# Engineering a Minibinder Against Glutathione Peroxidase

The target is glutathione peroxidase: MSDVYSYSLETSKGELKLADYKDKNILIVNVASRCGLTPQYKDLQALSDNYPQLEIVGQPCNQFKAQEPGTDDEILQFCQMKYGVTFPIARKGDVNGPQATPLYQYLKSHSEPPVHDIDWNFSKFLVKPGGKITWFPARSTKVADVEAAL

The starting minibinder: QPTIEQVLVLLRLFLRHQQAFQQQQQQRGEEDDEDDEEEAAAQAAWAADMMRTIRRALPQALRREQQ

The predicted pose of the binder on its target:
Amino acid sequence: MSDVYSYSLETSKGELKLADYKDKNILIVNVASRCGLTPQYKDLQALSDNYPQLEIVGQPCNQFKAQEPGTDDEILQFCQMKYGVTFPIARKGDVNGPQATPLYQYLKSHSEPPVHDIDWNFSKFLVKPGGKITWFPARSTKVADVEAAL
Amino acid sequence: QPTIEQVLVLLRLFLRHQQAFQQQQQQRGEEDDEDDEEEAAAQAAWAADMMRTIRRALPQALRREQQ
Repeated sequence: MSDVYSYSLETSKGELKLADYKDKNILIVNVASRCGLTPQYKDLQALSDNYPQLEIVGQPCNQFKAQEPGTDDEILQFCQMKYGVTFPIARKGDVNGPQATPLYQYLKSHSEPPVHDIDWNFSKFLVKPGGKITWFPARSTKVADVEAAL
Repeated sequence: QPTIEQVLVLLRLFLRHQQAFQQQQQQRGEEDDEDDEEEAAAQAAWAADMMRTIRRALPQALRREQQ
């Protein structure tokens, strides 16, 4: 039976295997470059800087009002140049529907609470050491709520 | 400091967003929605902010090319 650590992501820094981070918190955030919440990249970077036992991964996704139309390289340059992002950025992919990535299908079905559909850009899943998954909806939570759960 | 190529990549992303927003507006313009003017204002604000970022980065990139 698979667990969350059986999954990996293709990222700007190569394949990121979740199994390499079993003893860390892992925060997985679907992101977009044109959203009212896009400035959250600043808070996410600060969180990454302040918590060495936290790994953050951004998942670009164009499913929410087409707010991420760029190529993978364009998205990465935006994150780095505008917000100074140093954490990995995955290849763009779906988080809802039948083409959702295998990781997102797993996260949604095994989170507390379980998630049918991701609500908006900058929704977050926190994976605690041991594999417990908590969902932080984009529209009702802030980066500070994630910080409090670390 | 950014390179010229990195600044051009940001400009390409800016243009892709403008194209995607225009396509979205064409699809929604026939079904009129109270939120259309608010979305257009938000798009304009985002675009202005992106252009400010690009304008700030370009002189830095030009100085780097001189080194």

All structures and binding changes here are predictions from a computational model, not measurements.

## Trial 1: L10I, R16K, Q43V and D49L

Once these replacements are made, the binder is predicted to bind far more loosely. In the starting design, Leu10 rests against target Phe78 and Met81, and binder Gln43 hydrogen-bonds to target Arg34. Binder Arg16 and Asp49 form salt bridges with target Glu74 and Lys82, respectively. The variant cannot be placed reliably on the target, and no single replacement can be blamed. The starting design remains the incumbent, the best design so far.

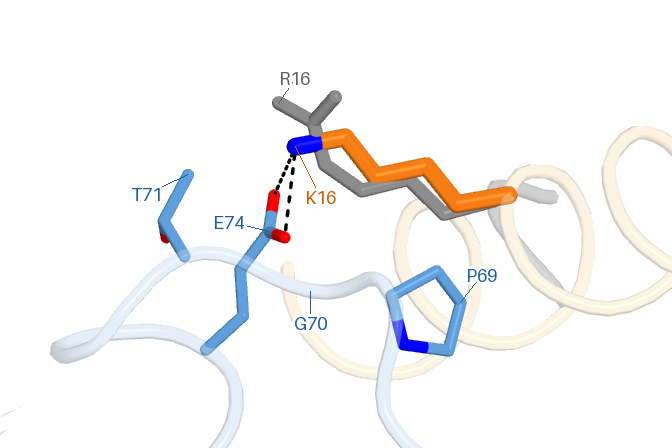
R16K near target Pro69, Gly70, Thr71 and Glu74, with the old side chain gray, the new one orange and target residues blue. Only one of the repeated predictions is pictured each time, with dashes for its possible hydrogen bonds; the discussion ignores those that don't recur across predictions.

## Trial 2: A20E

If we introduce A20E, predicted binding holds steady. Ala20, in the binder's first helix, touches Pro69 in a target loop. Glutamate meets target Ala66 instead, while binder His17 and Gln24 lose their packing against target Ser33 and Lys65. Gains and losses may cancel, and the incumbent stays.

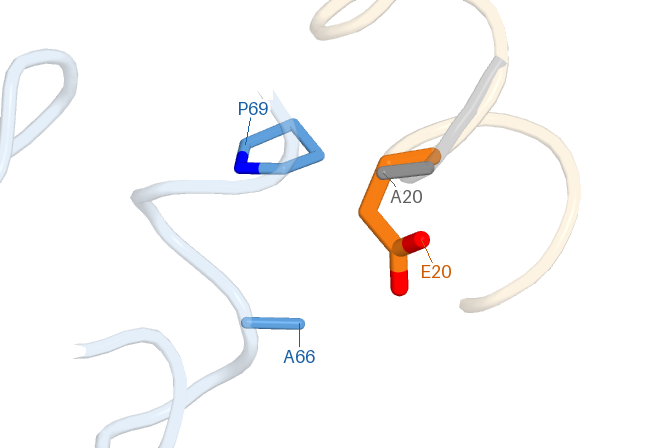
A20E beside target Ala66 and Pro69.

## Trial 3: L10K, E39Q, Q43M and M50V

The model places this combination far below the incumbent. Binder Leu10 and Met50 originally meet target Phe78 from separate helices, while binder Glu39 and Gln43 engage target Lys65 and Arg34. No dependable complex emerges for the variant. A charged lysine facing a hydrophobic patch is a plausible liability, but its effect is not isolated.

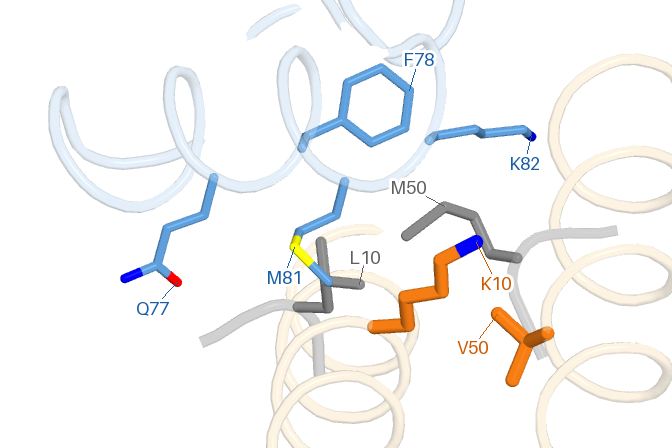
L10K and M50V near target Gln77, Phe78, Met81 and Lys82.

## Trial 4: P2M, L10Y, A20I and Q24D

Together, these replacements appear highly detrimental to predicted binding. In the incumbent, Pro2 and Leu10 touch target Met81, binder Ala20 meets target Pro69, and binder Gln24 hydrogen-bonds to the backbone of target Lys65. Tyrosine adds bulk, and aspartate lacks glutamine's reach and hydrogen-bond donor. Without a trustworthy bound structure, however, the cause remains open.

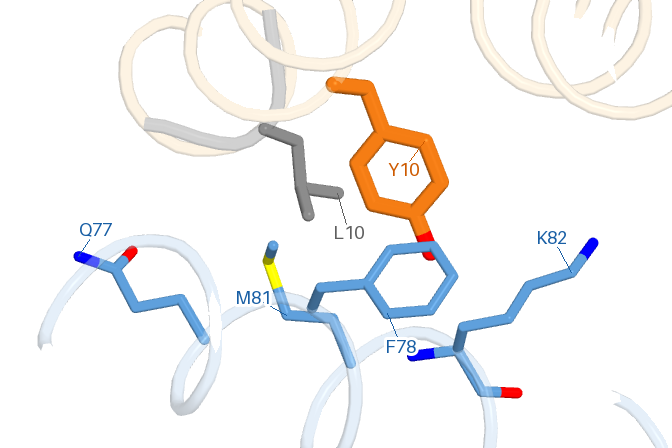
L10Y facing target Gln77, Phe78, Met81 and Lys82.

## Trial 5: R12G

With R12G, the binder is expected to bind less tightly. Arg12, in its first helix, forms a salt bridge with target Glu74, which glycine hardly reaches. Losing that charge pair probably outweighs a new contact between binder Arg16 and target Gly70.

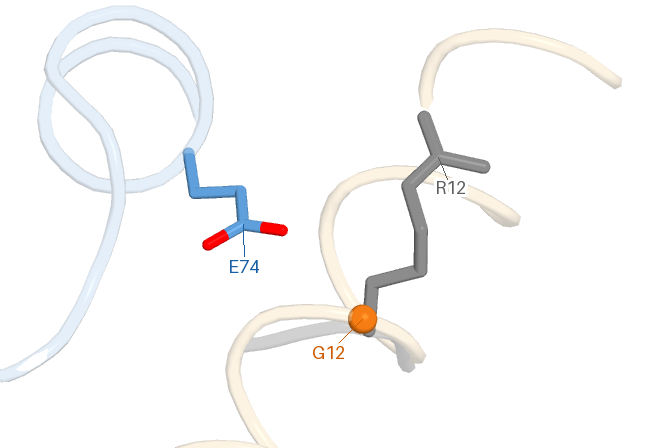
R12G opposite target Glu74.

## Trial 6: L13G

L13G leaves the design a stronger predicted binder and is carried forward. Leu13, in the binder's first helix, lies against target Glu74 and Phe78, whereas glycine only grazes Glu74. Binder Val9, Arg16 and Trp46 gain packing against target Asp73, Gly70 and Ser33, respectively. Meanwhile, hydrogen bonds to target Gln77 and Ser33 disappear, as does binder Arg16's packing against target Glu74.

Glycine usually destabilizes helices, but removing the side chain may let this helix settle more comfortably against the target.

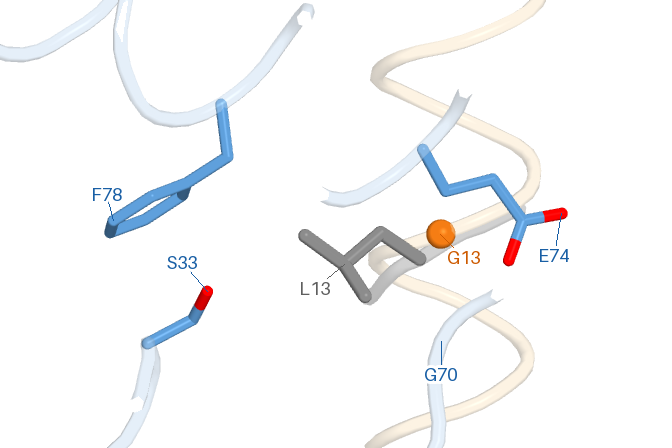
L13G among target Ser33, Gly70, Glu74 and Phe78.

## Trial 7: Q19L, A20V, D35E and P59A

With these replacements in place, modelled binding tightens, and the variant becomes the incumbent. Binder Val20 retains alanine's contact with target Pro69 and offers the ring more hydrophobic surface. The other replaced positions make no lasting target contact before or after. Packing against target Arg34 shifts from binder Gln43 toward His17 and Phe21. Binder Arg12 now also leans on target Glu74, while binder Arg16 leaves target Gly70. A20V is the only replacement at the interface, but the gain belongs to the group.

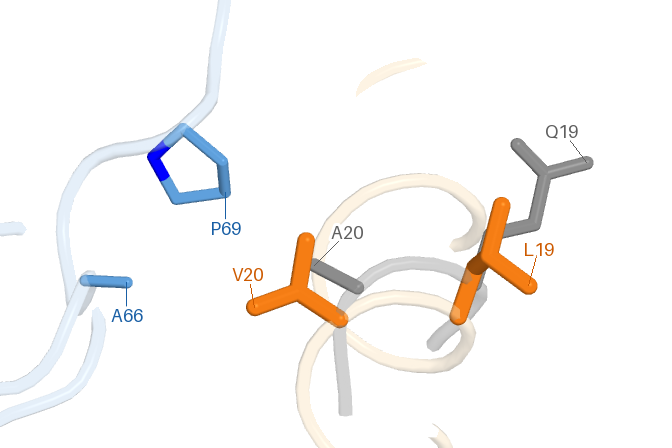
A20V and Q19L, with target Ala66 and Pro69.

## Trial 8: D49T

Introducing D49T gives about the same computed binding, so the incumbent stays. On the binder's second helix, Asp49's salt bridge to target Lys82 becomes a hydrogen bond from threonine. Binder Leu10 also reaches target Gln77, and binder Arg56 hydrogen-bonds to the backbone of target Met81. With these adjustments, a neutral polar side chain seems sufficient.

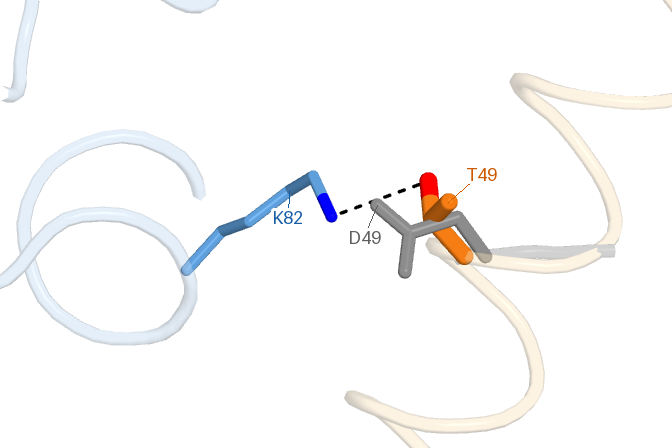
D49T beside target Lys82.

## Trial 9: R28F

The prediction puts R28F level with the incumbent, which is retained. Arg28, in a binder loop, sits near the similarly charged target Lys65. Phenylalanine removes that repulsion but finds no stable partner, and binder Glu39 loses its salt bridge to the same lysine. These effects may offset each other.

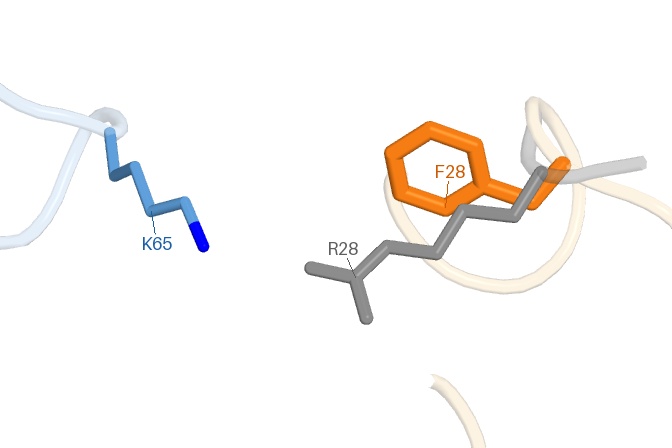
R28F near target Lys65.

## Trial 10: R16N

R16N appears detrimental to modelled binding. From the binder's first helix, Arg16 both lies against target Pro69 and pairs with target Glu74. Short, neutral asparagine scarcely reaches either, suggesting that length, charge or both matter here.

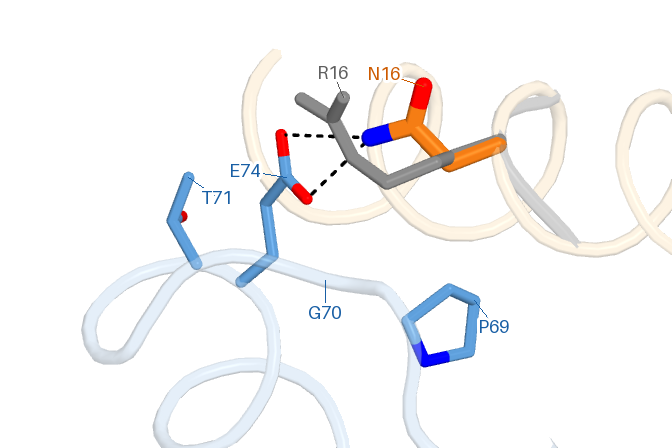
R16N with target Pro69, Gly70, Thr71 and Glu74.

## Trial 11: V9F

With V9F, the binder is predicted to hold the target less tightly. Val9, in its first helix, nestles against Asp73, Glu74 and Gln77 on a target helix. Phenylalanine keeps the Asp73 and Gln77 contacts but loses Glu74, perhaps because its broad ring fits this site poorly.

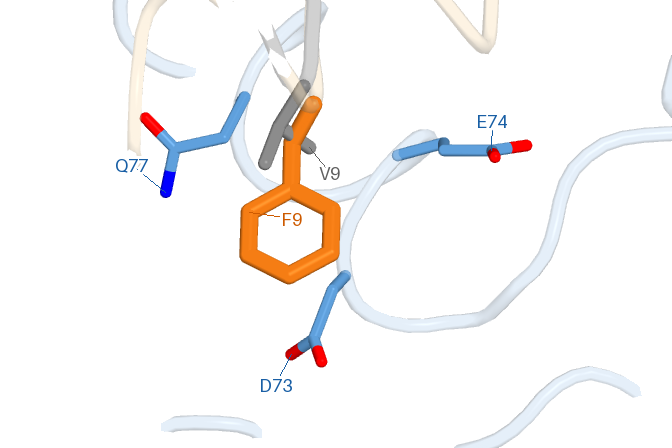
V9F against target Asp73, Glu74 and Gln77.

## Trial 12: V9I

V9I leaves the design an equally good binder in the model, and valine stays. Isoleucine preserves the contacts with target Asp73, Glu74 and Gln77. Like valine, it is aliphatic and branches near the backbone, a shape that probably suits the carbon portions of these polar residues.

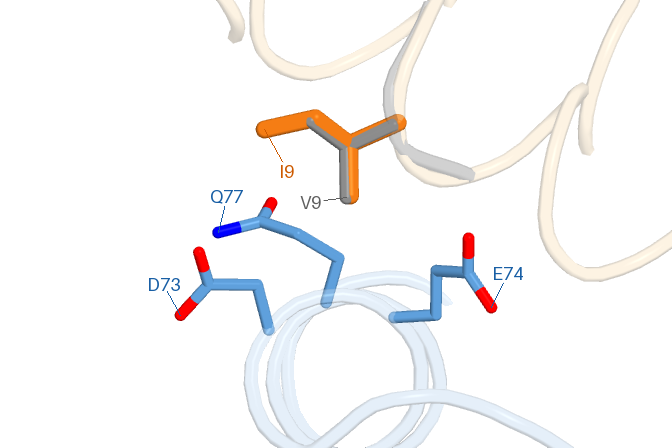
V9I against target Asp73, Glu74 and Gln77.

## Trial 13: L8R

Once L8R is made, the binder is expected to bind much as before. Neither leucine nor arginine engages the target consistently from this first-helix position. Binder Arg12 loses its packing against target Glu74 but keeps the salt bridge. The replacement is not carried forward.

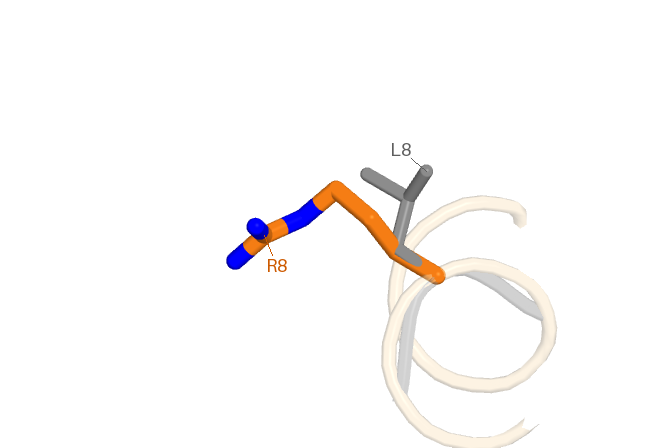
L8R, with no target residue close enough to show.

## Trial 14: Q43M

If we introduce Q43M, computed binding is essentially unchanged, and the incumbent stands. Gln43, on the binder's second helix, hydrogen-bonds to target Arg34, whereas methionine rests against it. Arginine offers both a polar tip and a hydrocarbon stem, which may explain why either partner serves.

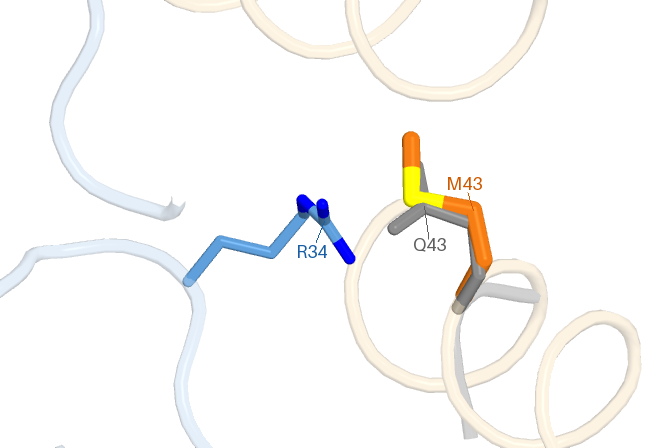
Q43M beside target Arg34.

## Trial 15: Q6H, L10F, G13R and H17M

The model ranks these first-helix replacements far below the incumbent. Binder His6 largely gives up glutamine's contact with target Gln77, which binder Phe10 now touches alongside target Phe78 and Met81. Where glycine made little contact, binder Arg13 presses against target Glu74 and hydrogen-bonds to Gln77. Binder Met17 keeps target Pro69 but exchanges histidine's other partners, Ser33 and Arg34, for Gly70 and Phe78.

Binder Gln18 and Phe21 gain contacts with target loops, yet binder Val9 loses its whole site. Restored bulk at position 13 may displace the helix, although the other replacements could also be responsible. New contacts alone do not establish a better fit.

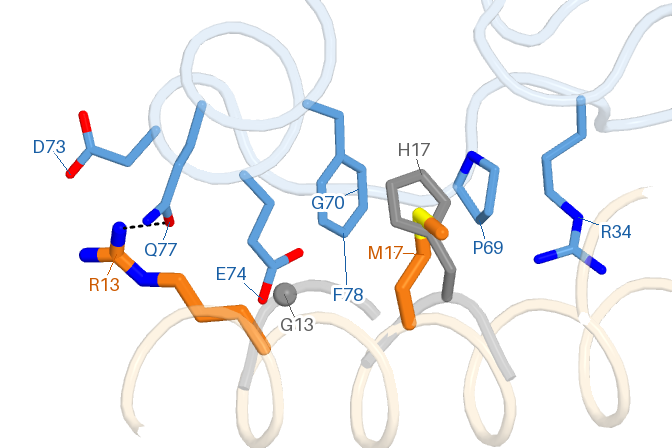
H17M and G13R near target Arg34, Pro69, Glu74, Gln77 and Phe78, with the old binder overlaid on the new pose.

## Trial 16: Q1L

Q1L appears inconsequential for predicted binding and is not retained. Neither side chain makes persistent target contact from the binder's amino terminus, so the added hydrophobic surface has no evident partner.

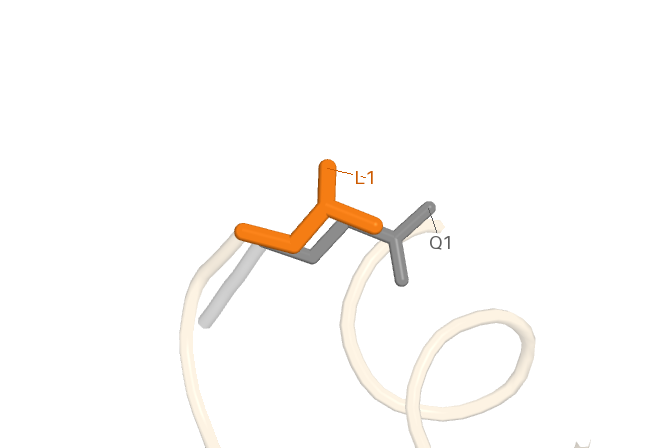
Q1L, with no target residue near enough to draw.

## Trial 17: D49E

With D49E, the modelled binder holds the target about as tightly. Glutamate preserves binder Asp49's salt bridge to target Lys82, the flexible side chains presumably absorbing the extra length. Aspartate stays.

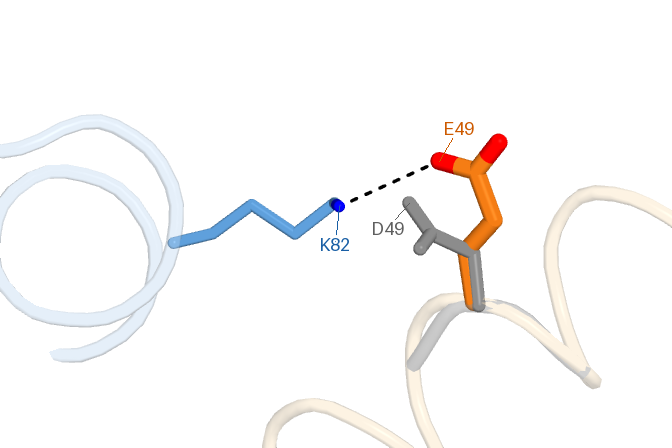
D49E beside target Lys82.

## Trial 18: V9H

V9H leaves the design a weaker predicted binder. Like phenylalanine, histidine keeps valine's contacts with target Asp73 and Gln77 but loses Glu74. Binder Arg12 also loses its salt bridge to that glutamate. New packing of binder Arg16 and Gln43 against target Gly70 and Arg34 apparently cannot compensate. A ring again seems ill suited to this site.

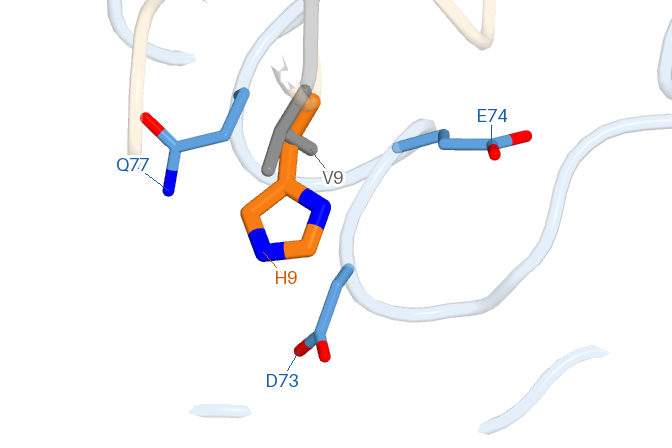
V9H against target Asp73, Glu74 and Gln77.

## The final design

The best design comes from trial 7 and carries L13G, Q19L, A20V, D35E and P59A. It is predicted to bind far better than the starting design, with a confidently modelled interface.

Its sequence: QPTIEQVLVLLRGFLRHQLVFQQQQQQRGEEDDEEDEEEAAAQAAWAADMMRTIRRALAQALRREQQ

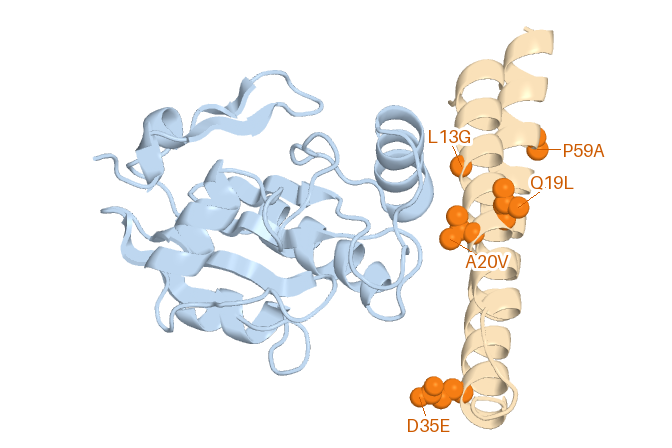
The final complex, with the target pale blue, the binder pale orange and side chains that differ from the start as orange spheres.

## What the target wants from a binder

Along the binder's first helix, the predictions favor arginines at 12 and 16 to pair with target Glu74, valine or isoleucine at 9, and glycine over leucine at 13. Binder Val20, against target Pro69, is supported only as part of a group. The final model also covers target Phe78 with the binder's hydrophobic Leu10 and Met50, and target Ser33 and Arg34 with the rings of binder His17 and Trp46, although none of these is tested alone.

Positions 43 and 49 on the binder's second helix appear more tolerant: glutamine or methionine can face target Arg34, and aspartate, glutamate or threonine can face target Lys82.

The predictions disfavor aromatic rings at binder position 9 and short, neutral residues at 12 or 16. Every combination replacing binder Leu10 fares far worse, which argues for keeping it without proving it essential.